# Antibody Fv variants against a Rhizobiaceae HNH domain-containing protein

The target was an HNH domain-containing protein from Rhizobiaceae: MRNSRKIKKLRNKAAQGQQWHCYYCREPMWDEDPRAFGERFSLSLGEALRYRCTAEHLHERGKAGADVERNVVAACRYCNRTRHRAKRPRDAASYAKHVRSRMEGGRWHPFRLRRQPDL

The starting Fv, with VH and VL each numbered sequentially, was: VH: QVQLVQSGAEVKKPGSSVKVSCKASGGNFGFYTISWVRQAPGQGLEYLGWIGTFRKSIKYNEKFKGRVTITADKSTSTAYMELSSLRSEDTAVYYCARLNVFVSYGEKPIDYWGQGTMVTVSS VL: DVVMTQSPLSLPVTLGQPASISCRSSQSIEKDSFLNSLYWFQQRPGQSPRRLIYKISNRASGVPDRFSGSGSGTDFTLKISRVEAEDVGVYYCMQSSLDGITFGQGTKLEIK

This is the structural model for those sequences.
């Protein structure tokens, strides 16, 4: 709760550099308009929640995991929550490889987000 | 097919400004980055900046010291680049481009470039 | 800022022969890195640029298989296995990172 404005600024800077794609699964993310996102990708609002942009600490707080630019990336809600459900979350590099493997096998998200072709 | 159509050539005096438009036709503007790149006669490509059209995310090349302003209008699917305090060395062809540099696993990026807008700055 | 340096800047080639263009980055670029990557563009005379290669070694849609990209770290190469007349033009490497986009100087390929 403390420093929520600072964390949101760090997240937004990271997301801008990532062109609003998740650090781990590389799918598009939203932060303010789930209805537009759902319309774009044919998702219900509940499905769109999965892709909400969140702040992801590469290292846990209280160790080398301060709220600083080098330690905060943007990750979708699902990737962030799934990493941190474990009692011992994978480190970020190992988790990124895990998510990549699952994405390539089609076993991470229910669907890949399909963009309309540029017509 | 989607195309990026730019406004026509312009002749400008030093110290003035130019605003180049880039309209996306036949496609969805919303989740793409529009980049601006220029090319002086006989020279290579130089990046000016980009704008994210779904959210206002803007990045500028620091070389231009705030002379460049990039905007977008989602309702008309048009991006704009304005260069102020023009100098003779700003004479160049200005391109807009959709350059997807971040894509999901297994996706191939699809690029579109505008036709270019010649801006000539002369006294 | 990341500096991209190409060589050669001028490349005359006989039709049907191979061509090779080098690009050096002042900053390391990892294959499959989310945070930065390397691309190759072609600009034919009188035309807008177009992407040939993305993420170091992947051909863009519609690009013939005679074009290939390779490299790691700071050193990257575009190869054309058999140069054809329509390959005349200027070739640019480009990096993309959180600090922005930078192009190499360009390599002008001509048929001699």
């Amino acid at each position: 709760m403390r420093n929520s404005r600072k964390i949101k600024k760090l997240r937004n800077k990271a997301a801008q550099g990532q062109q609003w794609h998740c650090y781990y699964c590389r799918e598009p993310m939203w932060d303010e308009d789930p209805r537009a996102f759902g319309e774009r990708f044919s998702l219900s609002l509940g499905e769109a929640l999965r892709y909400r942009c969140t702040a992801e600490h590469l290292h846990e707080r209280g160790k080398a995991g301060a709220d600083v630019e080098r330690n905060v990336v943007a990750a979708c809600r699902y990737c962030n929550r799934t990493r941190h459900r474990a009692k011992r979350p994978r480190d970020a590099a190992s988790y990124a490889k895990h998510v990549r493997s699952r994405m390539e096998g089609g076993r991470w998200h229910p669907f890949r987000l399909r963009r309309q072709p540029d017509l | 097919q989607v195309q990026l159509v730019q406004s026509g050539a312009e002749v400008k005096k030093p110290g003035s400004s130019v605003k180049v438009s880039c309209k996306a036709s036949g496609g969805n503007f919303g989740f793409y980055t529009i980049s601006w790149v220029r090319q002086a006669p006989g020279q290579g490509l130089e990046y000016l900046g980009w704008i994210g059209t779904f959210r206002k995310s803007i990045k500028y090349n620091e070389k231009f010291k705030g002379r460049v302003t990039i905007t977008a209008d989602k309702s008309t699917s048009t991006a704009y680049m304005e260069l102020s305090s023009l100098r003779s060395e700003d004479t160049a062809v200005y391109y807009c481009a959709r350059l997807n540099v971040f894509v999901s696993y297994g996706e191939k990026p699809i690029d579109y470039w505008g036709q270019g807008t010649m801006v000539t700055v002369s006294s | 800022d990341v500096v991209m340096t190409q060589s050669p800047l001028s490349l005359p080639v006989t039709l049907g022969q191979p061509a090779s263009i080098s690009c050096r980055s002042s900053q390391s670029i990892e294959k499959d890195s989310f945070l930065n990557s390397l691309y190759w563009f072609q600009q034919r005379p009188g035309q807008s640029p177009r992407r040939l290669i993305y993420k170091i070694s992947n051909r863009a849609s519609g690009v013939p298989d005679r074009f290939s990209g390779s490299g790691s770290g700071t050193d990257f190469t575009l190869k054309i296995s058999r140069v054809e007349a329509e390959d005349v033009g200027v070739y640019y490497c480009m990096q993309s990172s959180l600090d922005g986009i930078t192009f190499g100087q360009g390599t002008k390929l001509e048929i001699k």

All structures were computed, and all outcomes were judged from the predicted interface rather than measured.

## VH CDR1 and CDR2

The first mutant changed VH arginine 55 to leucine. The arginine lay against target Trp20 and formed a salt bridge with target Asp31. The substitution was expected to make little difference, so the starting Fv remained the working design. Leucine kept only the Trp20 contact, suggesting that the salt bridge was dispensable.

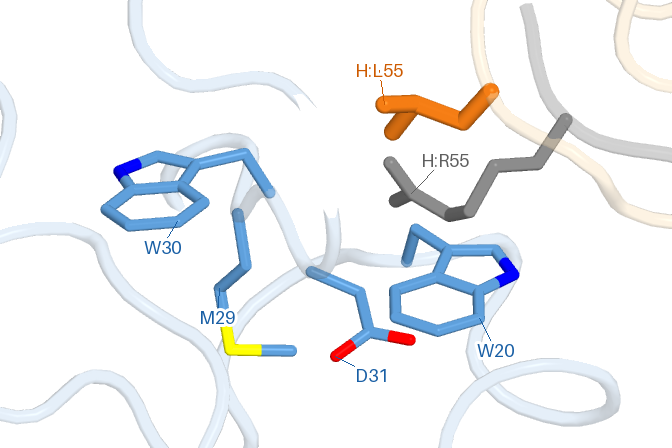
VH arginine 55 (gray) to leucine (orange), with target Trp20, Met29, Trp30 and Asp31 in blue. The close-ups each come from a single predicted structure, whose polar contacts are dashed; the text goes by what most predictions agree on, which may be fewer bonds.

Changing VH phenylalanine 31 to aspartate replaced a ring that rested on target Arg40 and Phe41. This was expected to hurt. The aspartate could not be placed reliably, but a short, charged side chain would probably be a poor stand-in for aromatic packing.

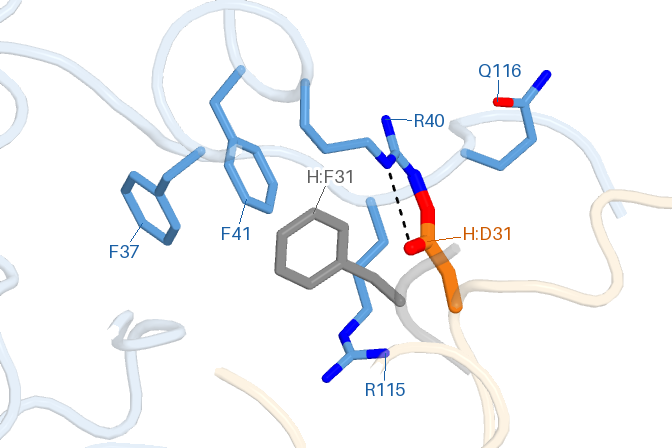
VH phenylalanine 31 to aspartate, near target Phe37, Arg40 and Phe41.

VH arginine 55 to proline revisited the residue that touched target Trp20 and Asp31. The substitution was expected to help, and it entered the working design. Like leucine, proline touched only Trp20, so its advantage may have come from restricting the loop's backbone.

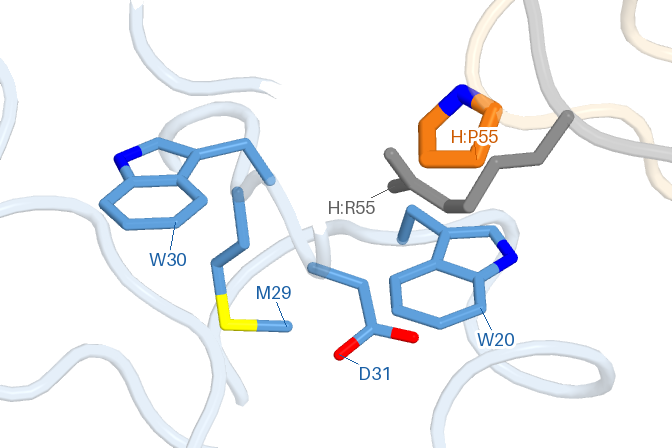
VH arginine 55 to proline, beside target Trp20 and Asp31.

Next came VH isoleucine 58 to threonine, at a residue whose backbone hydrogen-bonded to target Gln16. No real change was expected, and isoleucine stayed. Threonine made the same bond, as suits a contact that does not use the side chain.

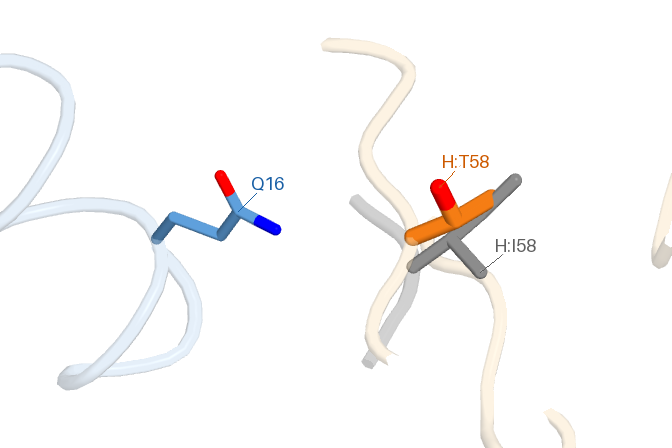
VH isoleucine 58 to threonine, with target Gln16.

## VH CDR3 and VL CDR1

VH phenylalanine 102 to tyrosine added a hydroxyl to a ring lying against target Gln18 and Gln19. The expected effect was neutral, and the mutant was set aside. Tyrosine kept both contacts, reached target His21 and hydrogen-bonded to the backbone of target Gly17. The new bond may only have repaid the cost of taking the hydroxyl out of water.

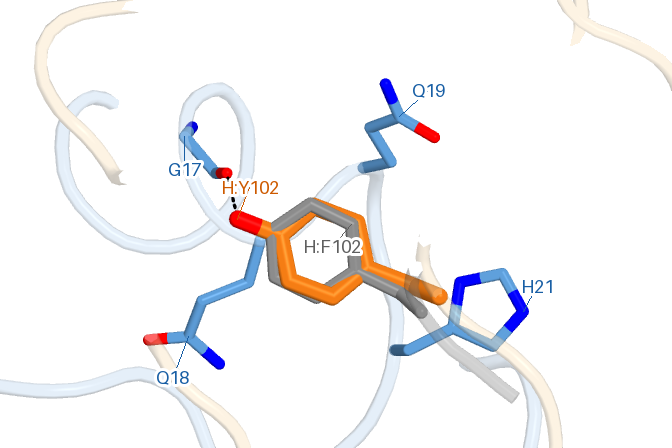
VH phenylalanine 102 to tyrosine, among target Gly17, Gln18, Gln19 and His21.

In VL, aspartate 32 to phenylalanine replaced a residue that packed and formed a salt bridge with target Arg100, while its backbone bonded to target Arg26. This was expected neither to help nor to hurt, and aspartate was retained. The backbone bond and packing survived, and a ring against the arginine perhaps made up for the lost charge pair.

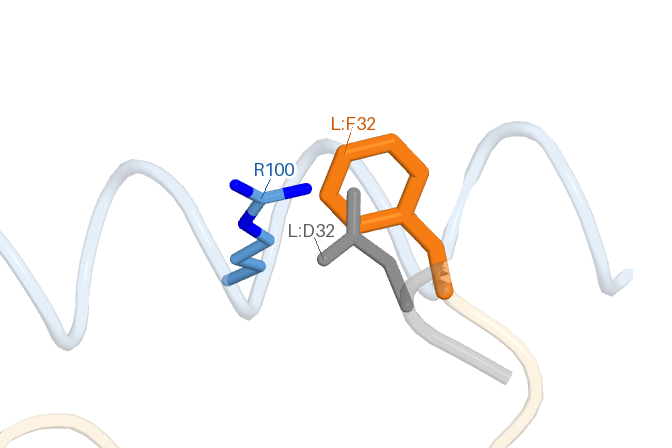
VL aspartate 32 to phenylalanine, beside target Arg100.

VH valine 103 to glutamine altered a side chain that only grazed target Arg26. With about the same predicted result, the working design stood. Glutamine made equally little contact, so the position seemed peripheral.

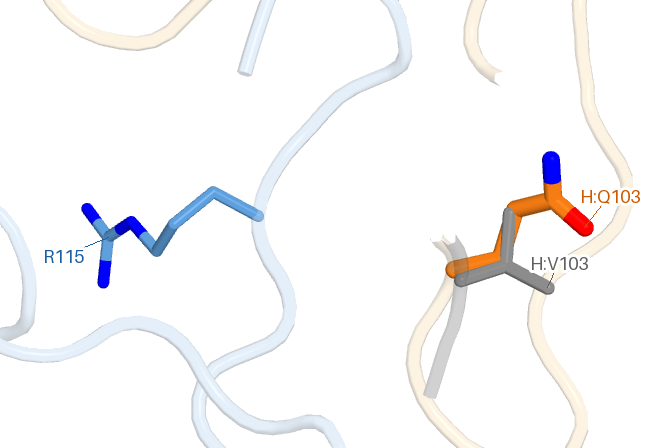
VH valine 103 to glutamine, with target Arg115.

VH serine 104 to glutamate replaced a hydrogen-bond partner of target Glu27. It was expected to hurt badly. The model gave the glutamate no dependable position, but a longer, acidic side chain next to Glu27 would plausibly bring both crowding and charge repulsion.

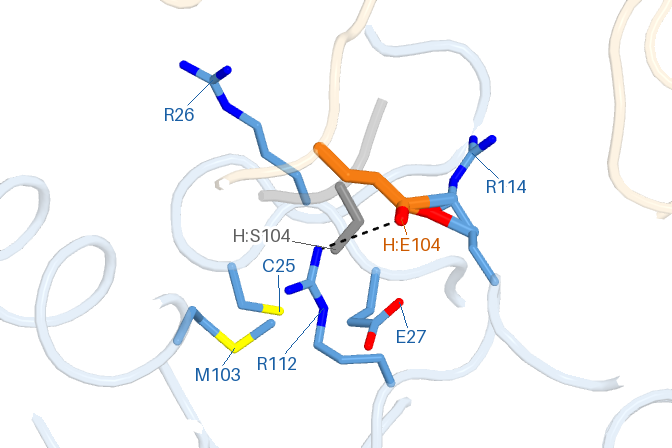
VH serine 104 to glutamate, near target Cys25, Arg26 and Glu27.

VH valine 101 to isoleucine added one carbon to a residue that brushed target Gln19. Expected to help, it joined VH Pro55 in the working design. Isoleucine itself still made only faint contact. Elsewhere, VH Phe102 gained packing with target Gly17 and VL Leu35 with target Gln18, while VH Ser57 and Tyr105 lost hydrogen bonds. The loop may have settled differently, though these mixed changes did not clearly explain the gain.

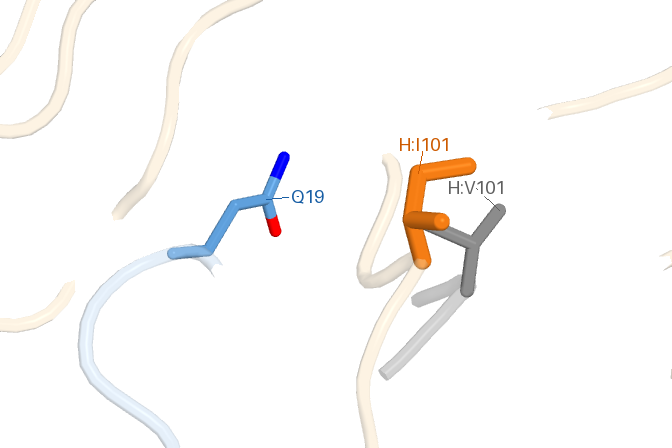
VH valine 101 to isoleucine, beside target Gln19.

## Back to VH CDR1 and CDR2

VH tyrosine 32 to arginine put a positive charge where a ring had leaned on target Asp118. Little effect was expected, and tyrosine stayed. The arginine formed no salt bridge with Asp118 and instead met target Leu119, as did VH Arg98. This looked like an even trade of contacts at the target's C-terminal end.

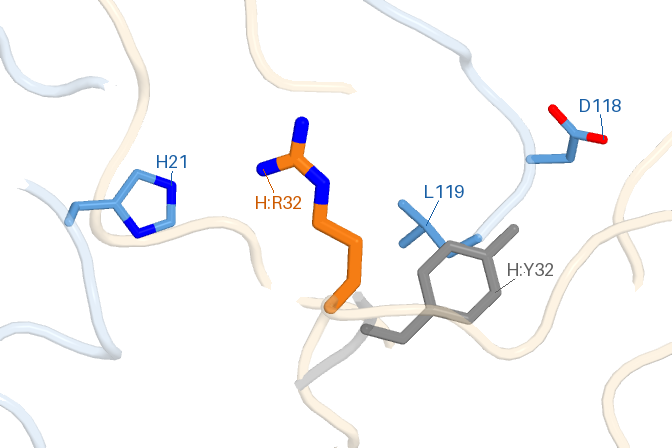
VH tyrosine 32 to arginine, with target His21, Asp118 and Leu119.

VH proline 55 to leucine exchanged one nonpolar neighbor of target Trp20 for another. This mutant was expected to hurt a great deal. Leucine still touched Trp20 and other residues even gained contacts, so the contacts did not explain the drop. Both leucine and arginine had now trailed proline, which fit a role for its constrained backbone.

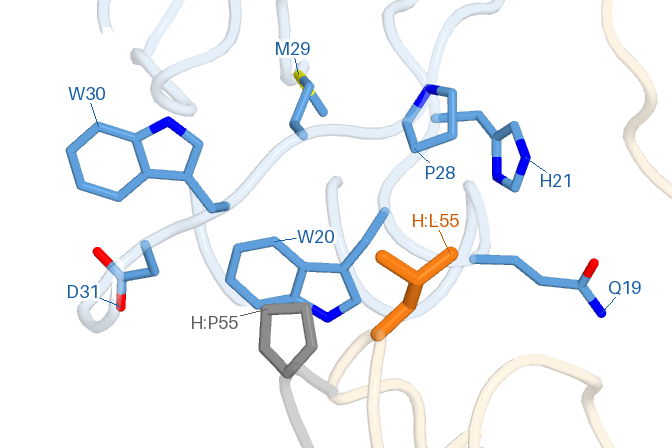
VH proline 55 to leucine, near target Trp20, Pro28 and Asp31.

VH threonine 33 to tyrosine enlarged a residue in contact with target Gln19. The prediction was essentially unchanged, and the substitution was not kept. Tyrosine added a hydrogen bond to the Gln19 backbone and VH Ser57 gained one to the backbone of target Gln16, but VL Leu35 parted from target Gln18. The gains and the loss may have cancelled.

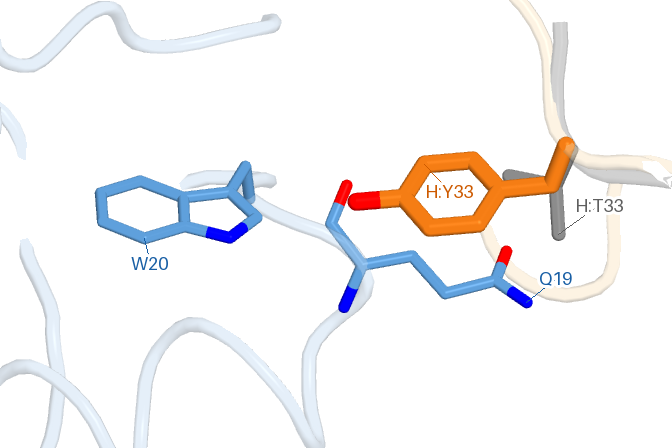
VH threonine 33 to tyrosine, beside target Gln19 and Trp20.

VH phenylalanine 31 to tyrosine modified the ring that sat against target Arg40 and Phe41. It was expected to be neutral, leaving phenylalanine in place. Tyrosine retained only the Arg40 contact. Set beside the aspartate mutant, this suggested that a ring against Arg40 was enough.

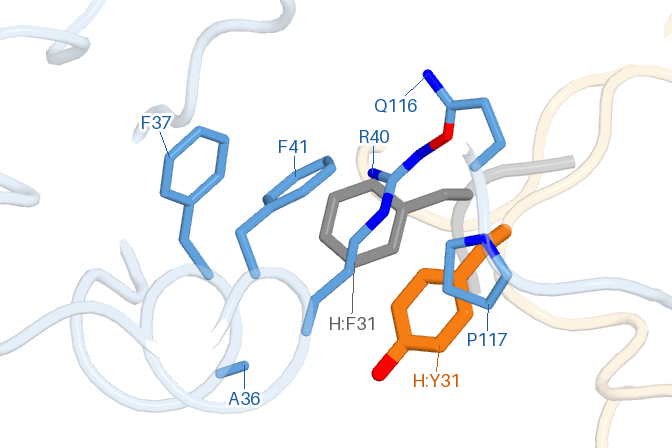
VH phenylalanine 31 to tyrosine, near target Phe37, Arg40 and Phe41.

VH serine 57 to methionine lengthened a small residue nestled against target Gln16. The substitution was expected to hurt severely. Methionine lay on target Trp20 instead, and VH Phe102 lost its contacts with target Gly17, Gln18 and Gln19. The extra bulk probably disturbed how this stretch of the target met the Fv.

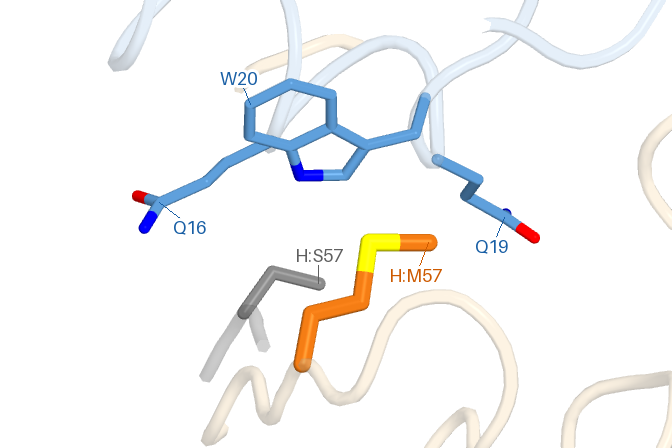
VH serine 57 to methionine, with target Gln16, Gln19 and Trp20.

VH serine 57 to lysine placed a charged side chain at the same contact with target Gln16. It too was expected to hurt, though less. Lysine reached target Trp20 and formed a salt bridge with target Asp31, but VH Ser104 and VL Asp32 lost hydrogen bonds to target Arg26, and VL Asp32 lost its salt bridge. Both long side chains seemed to gain local contacts at the expense of the wider fit, and serine stayed.

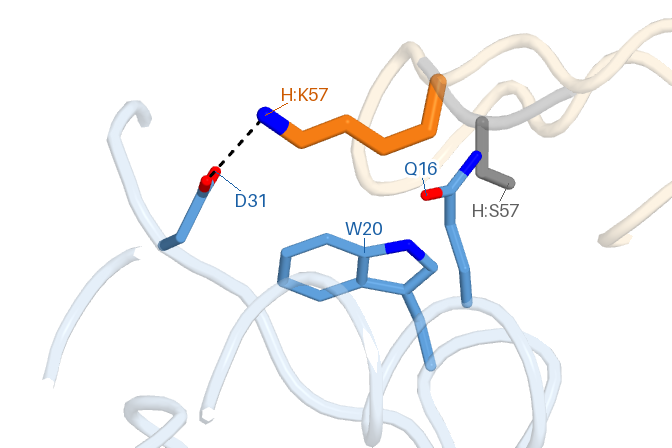
VH serine 57 to lysine, with target Gln16, Trp20 and Asp31.

## The base of VH CDR3

VH asparagine 100 to arginine changed a residue that had no consistent contact with the target. This was expected to help and was carried into the working design. Arginine just reached target His21 and Asp118, while neighboring VH Ile101 now packed against target Gln19. Better seating of the loop, perhaps with some attraction to Asp118, was a likely reason.

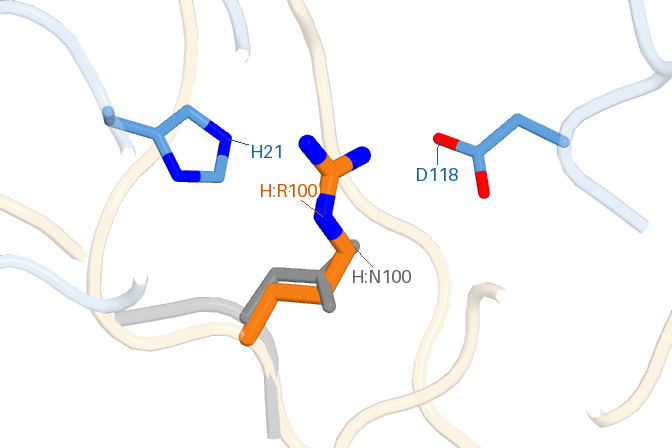
VH asparagine 100 to arginine, near target His21 and Asp118.

VH arginine 100 to serine then shortened the side chain that skimmed target His21 and Asp118. The change was expected to hurt, so arginine remained. Serine found no lasting partner, and VH Ile101 lost its packing on target Gln19, although VH Thr33 picked up contact there. As with asparagine, a short, neutral residue apparently gave the loop less support.

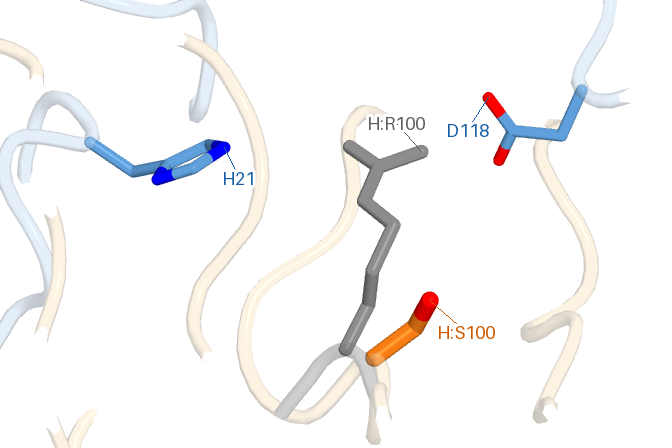
VH arginine 100 to serine, near target His21 and Asp118.

## The whole interface

The best design overall carried three VH substitutions: arginine 55 to proline, valine 101 to isoleucine and asparagine 100 to arginine. Together they were expected to help greatly relative to the starting Fv, although the interface was predicted with only moderate confidence.

Its sequence was: VH: QVQLVQSGAEVKKPGSSVKVSCKASGGNFGFYTISWVRQAPGQGLEYLGWIGTFPKSIKYNEKFKGRVTITADKSTSTAYMELSSLRSEDTAVYYCARLRIFVSYGEKPIDYWGQGTMVTVSS VL: DVVMTQSPLSLPVTLGQPASISCRSSQSIEKDSFLNSLYWFQQRPGQSPRRLIYKISNRASGVPDRFSGSGSGTDFTLKISRVEAEDVGVYYCMQSSLDGITFGQGTKLEIK

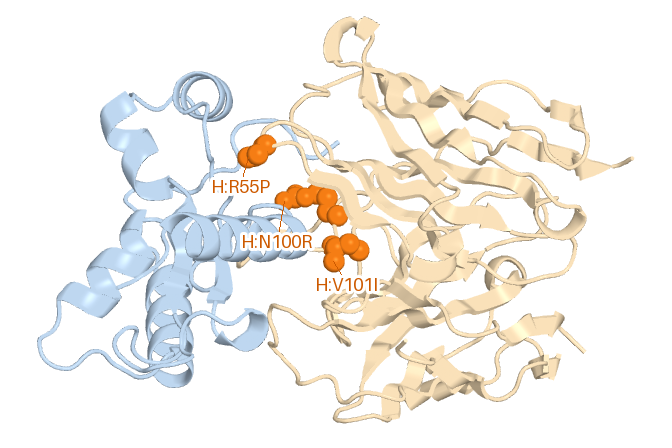
The final complex, with the target in pale blue, the Fv in pale orange and the side chains that differ from the start as orange spheres.

## What the target wants from a binder

The predictions favored aromatic and nonpolar packing along the target from Gln16 to Tyr23, supplied by VH Trp50, Ile101 and Phe102 and by VL Phe34 and Leu35. Around target Arg26, Glu27 and Arg100, the model placed a polar network of VH Ser104, VH Tyr105 and VL Asp32, though the last tolerated phenylalanine. VH Trp50 and Tyr105 and VL Phe34 and Leu35 were never varied, so their importance rested on modelled contacts alone.

Among the VH positions tested, the predictions favored proline at 55 against target Trp20, a small serine at 57 and at 104, arginine at 100 and isoleucine at 101. Either phenylalanine or tyrosine served at VH 31 and 102.

They disfavored long side chains at VH 57, acidic residues at VH 31 or 104, and giving up VH Pro55 or VH Arg100. An added hydrogen bond or salt bridge was no guarantee of better predicted binding. The favored substitutions made little new direct contact, and more likely worked by shaping the loops that already met the target.